Interviewer: The target is a phosphoribosyltransferase from Cyanophyceae: MATRFRNRQDAGQQLAARLPSVVEADQPGVVVALPRGGLPLGYEIAKQLNWPLEAWLVRKLGVPGQPELAMGAIALPQVRILNSDIVEDLHISPAQVDWVTALELEELDRRNRRYRHGAPPPNVAGKTVILVDDGVATGATMQVAIATVKAAHPRAIVVAVPVAAPSSLAAIQGQVDAVVCLKIPPTLRSVGQWYDDFEPVPDEVVQHLLKTAPHGPSAPDFTPPQADEPRSPRPD

The starting nanobody, numbered sequentially along its chain, is: QVQLQESGGGLVQAGGSLRLSCAASGNTDSIRPMGWYRQAPGKEREFVAAITRSGRTVYADSVKGRFTISRDNAKNTVYLQMNSLKPEDTAVYYCASGLPDYWGQGTQVTVSS

Predicted starting complex, target first:
């Protein structure tokens, strides 16, 4: 049998063992996991480094009439990235972009309440970010996550995934400061193929992991990100 | 079934202010986000501003810094405070919600030179 991870916790522990050689644990840092599957791995890394753990909530901005095709992405706190080629080529108006943005902000707020109990958006500015998922097949979700984290002005981005397709890994390596990847199979049909147990992660587990993760060191000298909308408390 | 009703339009001199209101009624559990579009004669309808239930806002570039959108969730009402009005702000202003697929009847705003 090819070597497989037992579960996400096992993969996370193996990733965590590699990360001290890539980052300085006493520097300002944060582990940013893509929910839901990235959270168990991010938790193990956060424990190893004594860094805070955050869920990075992203939404693709779907093309009107073709929602599976992304014209951009958003993340809390009010980060927006547009793919100018798609917007221009498909003649998508600013009005359509802005309304789709409002629609996807509604969905981000629902996820924030579900996972983070409405807490303020995570602050990654000026910190070393370890961006974590349980694997990268096509890389579409990870690309969106990298772009939105960059827009929040971190000090550095390290991607940590147990398994990735070679082409997706190569694309990621050009966009971040470092990559930790444990397995790079020549063909990757699905991420779950590399795990003995790959059951869906329940929302309750995500909430528990976020609550029990370390708090880590503070980094008070960061400049807030500049986005289209002001970063201010909204009515609750 | 959602009904949107605008109010607060009128005539104002350039540099002046107006406040538009949009009250939502009917099956309001499905209305999110809410916002404003406007349409000048001979032009396409354009986005002005939108607000989510939690209060996050999106503005068109042409109105940033001059217009403020807000909402009162208890009244299912959205407001557009329009300051530093210009003649090019002259339009029918429509309340919108959904995809958008719910629209009000519109309220005329006229800004004189």
């Amino acid at each position: 049998m090819a070597t497989r991870f037992r579960n996400r916790q096992d993969a996370g522990q193996q990733l965590a063992a590699r990360l001290p050689s890539v980052v300085e644990a006493d520097q300002p840092g944060v582990v940013v996991a893509l929910p839901r599957g990235g959270l168990p791995l991010g938790y193990e890394i956060a424990k190893q480094l004594n860094w805070p753990l955050e869920a990075w909530l992203v939404r693709k901005l779907g093309v009107p009439g073709q929602p599976e095709l992304a014209m951009g992405a958003i993340a809390l706190p009010q980060v927006r990235i547009l793919n100018s080629d798609i917007v221009e080529d498909l003649h998508i108006s600013p009005a359509q972009v802005d309304w789709v943005t409002a629609l996807e902000l509604e969905e981000l707020d629902r996820r924030n309440r579900r996972y983070r109990h409405g807490a303020p958006p995570p602050n990654v500015a000026g910190k070393t970010v370890i961006l974590v998922d349980d694997g990268v097949a096509t890389g579409a979700t990870m690309q969106v996550a990298i772009a939105t984290v960059k827009a929040a002005h971190p000090r550095a981005i390290v991607v940590a995934v147990p398994v990735a397709a070679p082409s997706s890994l190569a694309a990621i390596q050009g966009q971040v400061d470092a990559v930790v990847c444990l397995k790079i199979p020549p063909t990757l049909r699905s991420v779950g193929q590399w795990y003995d147990d790959f059951e869906p992660v329940p929302d309750e587990v995500v909430q528990h992991l976020l609550k029990t993760a370390p708090h880590g060191p503070s980094a008070p000298d960061f400049t807030p990100p500049q986005a289209d909308e002001p970063r201010s408390p909204r009515p609750d | 079934q959602v009904q949107l009703q605008e109010s607060g339009g009128g005539l104002v001199q350039a540099g002046g202010s107006l406040r538009l209101s949009c009250a939502a009624s009917g099956n309001t559990d499905s209305i999110r986000p809410m916002g404003w579009y406007r349409q000048a004669p001979g032009k396409e309808r354009e986005f002005v501003a939108a607000i989510t239930r939690s209060g996050r806002t999106v503005y068109a570039d042409s109105v940033k810094g001059r217009f403020t959108i807000s909402r009162d969730n208890a009244k299912n009402t959205v407001y557009l405070q329009m300051n530093s009005l210009k003649p090019e702000d002259t339009a029918v202003y429509y309340c919108a919600s959904g995809l958008p697929d719910y629209w009000g009847q519109g309220t005329q705003v006229t800004v004189s030179s």

Designer: Every structure and outcome here comes from computer prediction, not from measurement.

Interviewer: What does P100→G do in the binder's CDR3, where the proline rests against target W99?

Designer: That design is predicted to bind much more weakly, and no reliable placement on the target emerges. Glycine probably gives up both the ring's contact and the stiffness proline lends the loop. P100 stays.

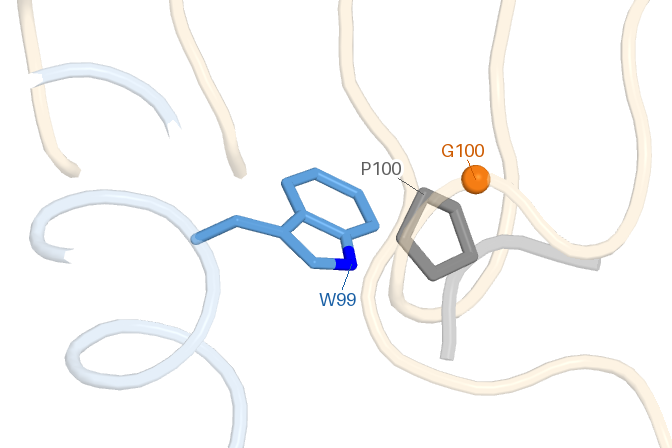
Binder edit P100→G beside target W99, with the old side chain gray, the new residue orange and the target blue. Each close-up shows one of several predicted models, with close polar atoms joined by dashes; the description keeps to bonds found in a majority of the models.

Interviewer: A50, in the binder's CDR2, also touches target W99. What about A50→E?

Designer: It is predicted to bind far more weakly, so alanine stays. The complex is uncertain, but a larger, charged side chain would likely crowd the tryptophan and be costly to bury.

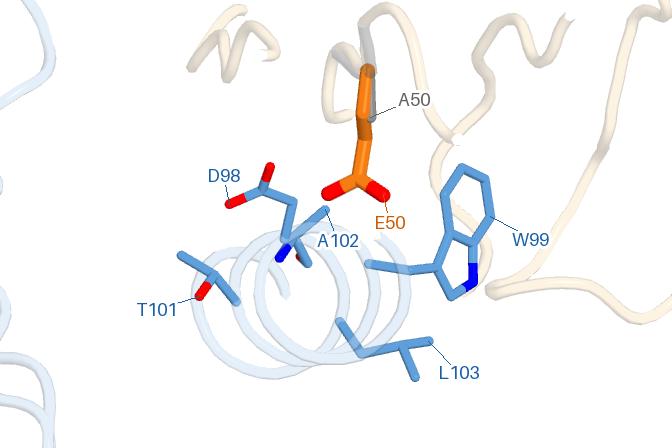
A50→E laid onto the earlier design's pose, near target D98, W99 and A102.

Interviewer: In CDR1, P33 lies against target W99, A102, L103 and E106. How does P33→I fare?

Designer: With isoleucine, the nanobody is predicted to bind more weakly, and the edit is dropped. Its contacts can't be read with confidence; the side chain may be too bulky for this spot on the target helix.

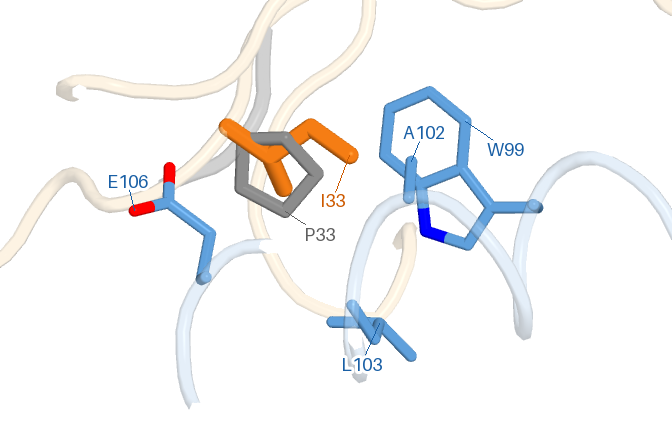
P33→I laid onto the earlier design's pose, with target W99, A102, L103 and E106.

Interviewer: R53 in CDR2 makes a backbone hydrogen bond to target E106. What follows from R53→S?

Designer: This one is predicted to bind more tightly and becomes the working design. Serine keeps the backbone bond and adds one from its hydroxyl to E106. Binder R32 also no longer sits close to the similarly charged target R110. Both changes plausibly help.

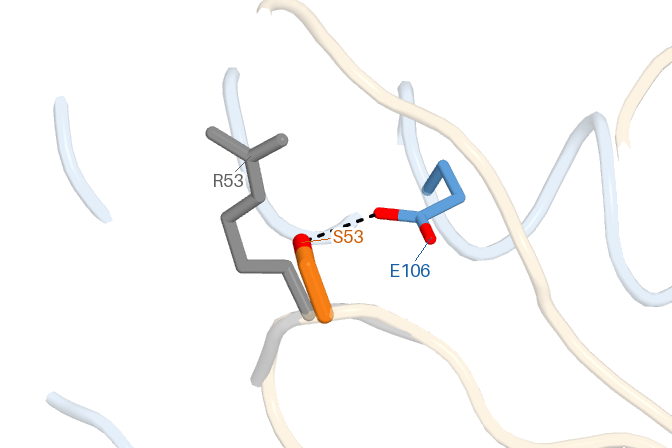
R53→S beside target E106.

Interviewer: Next door, binder S54 touches target D109 and hydrogen-bonds to it. And S54→V?

Designer: Predicted binding is about the same, so the working design keeps serine. Valine still touches D109 but cannot make the hydrogen bond, suggesting that the bond adds little or that nonpolar contact compensates.

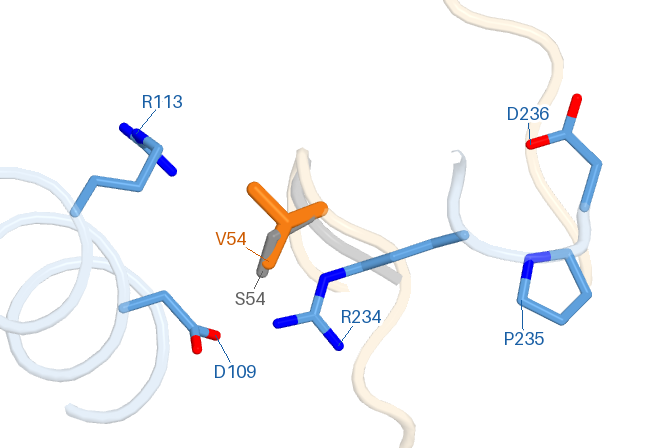
S54→V with target D109, R113 and R234 through D236.

Interviewer: Back at binder P33, against target W99, A102, L103 and E106, what does P33→V give?

Designer: The design is expected to bind about as tightly, and proline stays. Valine holds the three nonpolar contacts but loses E106, while binder R56 loses touch with target L76. Valine is closer to proline in size than isoleucine is, which may be why it is tolerated.

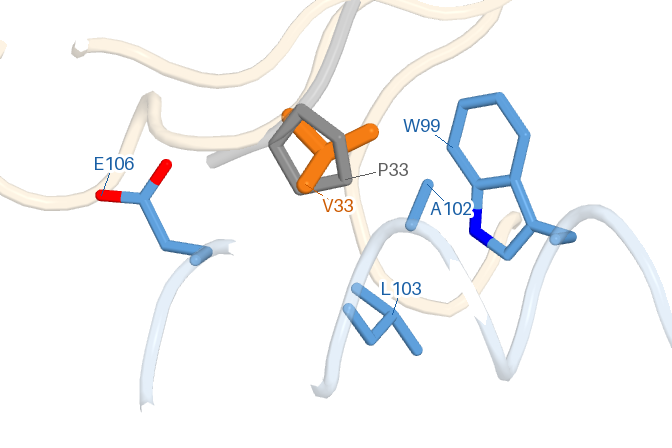
P33→V among target W99, A102, L103 and E106.

Interviewer: L99 in CDR3 only grazes target W99 and L103. What happens with L99→R?

Designer: Modelled binding hardly changes, and leucine is retained. Arginine brushes the same two residues, so this side chain probably lies too far out to matter much.

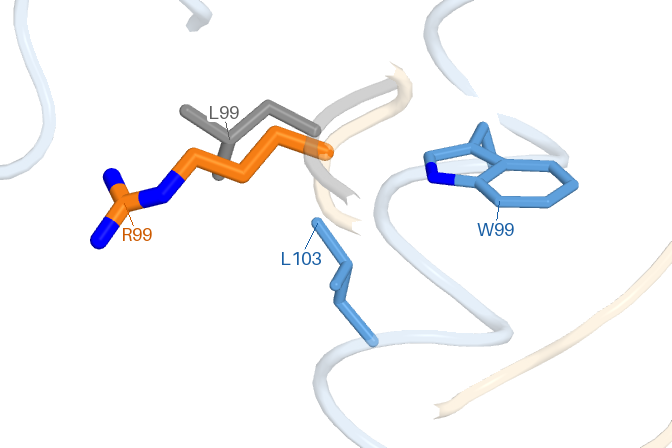
L99→R near target W99 and L103.

Interviewer: What about S54→Y, again replacing the binder serine that hydrogen-bonds to target D109?

Designer: The tyrosine design is predicted to bind more tightly and takes over as the working design. The hydrogen bond goes, but Y54 lies against target D109, R110 and R113. Its broad ring likely covers more of the helix than serine or valine can, and aromatic rings pair well with arginines.

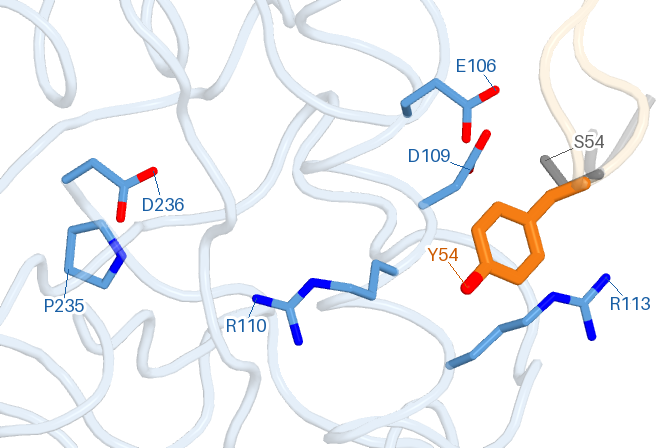
S54→Y with target E106, D109, R110 and R113.

Interviewer: In CDR1, R32 makes slight contact with target L103 and E106. How does R32→Y compare?

Designer: It is predicted to bind about equally well and isn't carried forward. The nanobody shifts on the target, and tyrosine only skims E106. Neither side chain appears to contribute much.

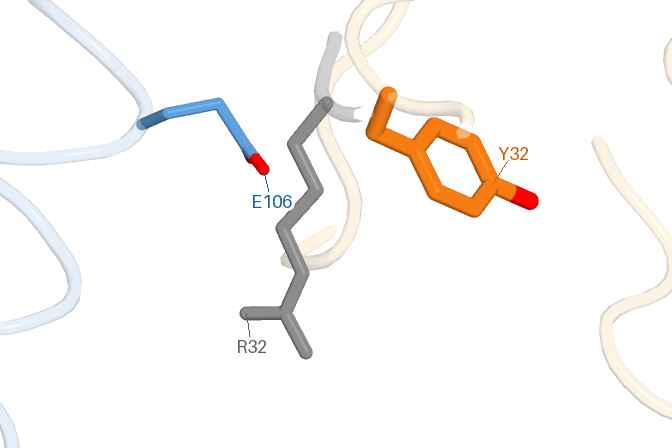
R32→Y near target E106.

Interviewer: V58 in CDR2 sits against target D98 and A102. What does V58→R do?

Designer: The nanobody is predicted to bind much more weakly, with no dependable bound arrangement, so valine stays. Although D98 offers an opposite charge, the space beside A102 probably suits a compact nonpolar group better than a long, charged one.

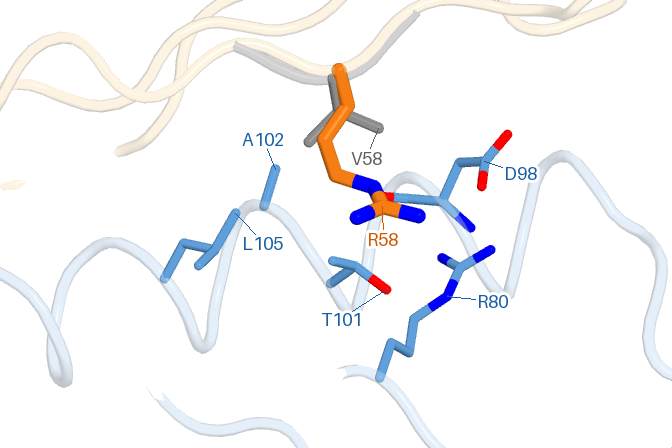
V58→R laid onto the earlier design's pose, near target R80, D98 and A102.

Interviewer: R56, also in CDR2, touches target L76, L105 and D109, forming a salt bridge with D109. What comes of R56→T?

Designer: Here the design is predicted to bind more tightly, and the edit joins the working design. Threonine loses L76, keeps L105 and trades the salt bridge for a hydrogen bond to D109. Binder T52 gains its own hydrogen bond to D109, so the shorter side chain may let the loop settle around that aspartate.

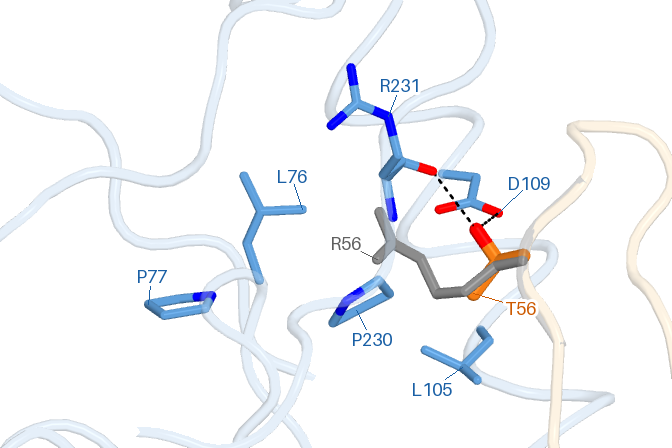
R56→T with target L76, L105 and D109.

Interviewer: Binder Y54 now rests on target E106, D109, R110 and R113. What about Y54→R?

Designer: That design is predicted to bind far more weakly, so tyrosine stays. Arginine keeps only the D109 contact and brings its positive charge close to target R113. Lost packing and repulsion probably outweigh the contacts gained elsewhere, from binder A96 to target W99 and from binder L99 to target L103.

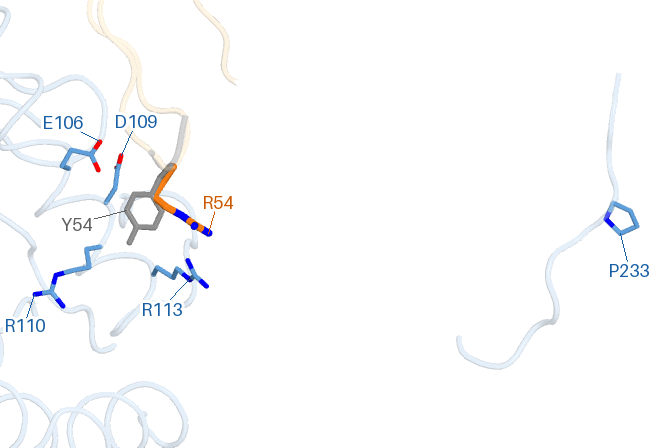
Y54→R with target E106, D109, R110 and R113.

Interviewer: Binder L99 still only brushes target W99 and L103. How does L99→R fare in the current working design?

Designer: Again, predicted binding is essentially unchanged, and leucine remains. Arginine makes the same glancing contacts, consistent with a peripheral position.

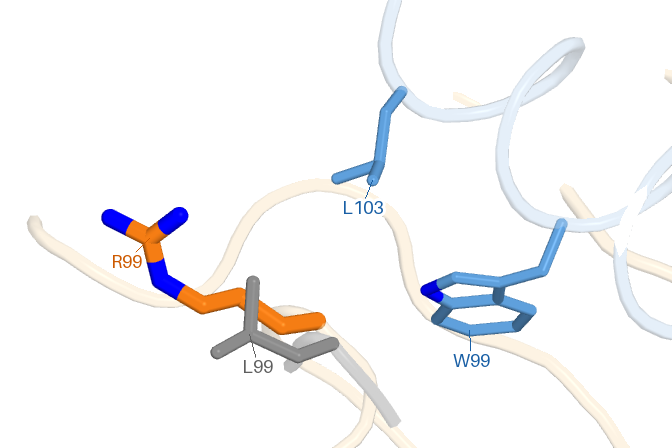
L99→R beside target W99 and L103.

Interviewer: Binder T56 touches target L105 and hydrogen-bonds to target D109. What does T56→K do?

Designer: With lysine, the design is predicted to bind much more weakly, so threonine is kept. Lysine touches D109 and forms a salt bridge with it, but loses L105. As with arginine, pairing charges through a long, flexible side chain seems less useful here than threonine's close fit.

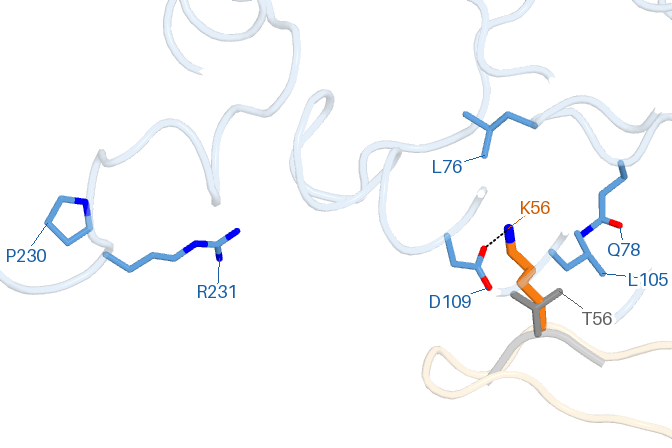
T56→K with target L76, L105 and D109.

Interviewer: Which design comes out best overall?

Designer: The one carrying R53→S, S54→Y and R56→T. It is predicted to bind much more tightly than the starting nanobody, with a confidently modelled interface. Its sequence is: QVQLQESGGGLVQAGGSLRLSCAASGNTDSIRPMGWYRQAPGKEREFVAAITSYGTTVYADSVKGRFTISRDNAKNTVYLQMNSLKPEDTAVYYCASGLPDYWGQGTQVTVSS

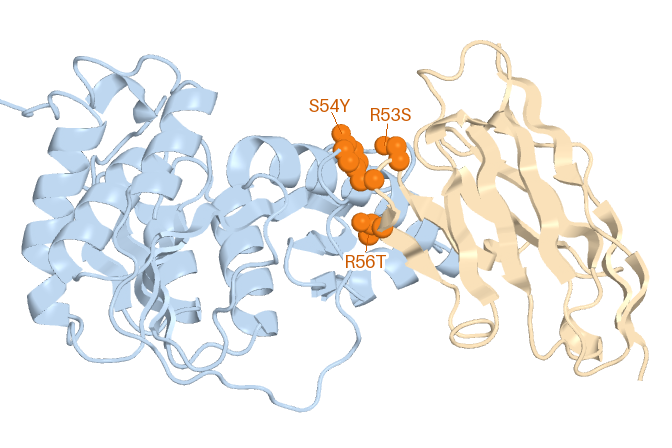
The whole final complex, with the target pale blue, the binder pale orange and the side chains from R53→S, S54→Y and R56→T as orange spheres.

Interviewer: So what does this target want from a binder?

Designer: The predictions favor two kinds of contact along one helical face. Around target W99, they favor snug, largely nonpolar packing from binder P33, A50 and P100, alongside framework Y37 and F47 and a backbone hydrogen bond from G98. Binder V58 covers nearby target D98 and A102. Position 33 accepts proline or valine, 50 and 58 appear to need compact, uncharged side chains, and 100 prefers proline to glycine.

Along the target's charged stretch, they favor short hydroxyl side chains: binder S53 bonding to target E106, and binder T52 and T56 bonding to target D109 while touching L105. Tyrosine at binder 54 extends the contact to target R110 and R113. Binder positions 32 and 99 are indifferent to the edits tried.

The predictions argue against isoleucine at binder 33, glutamate at 50, arginine at 54 or 58, and long, positive side chains at 56, even when they offer a salt bridge.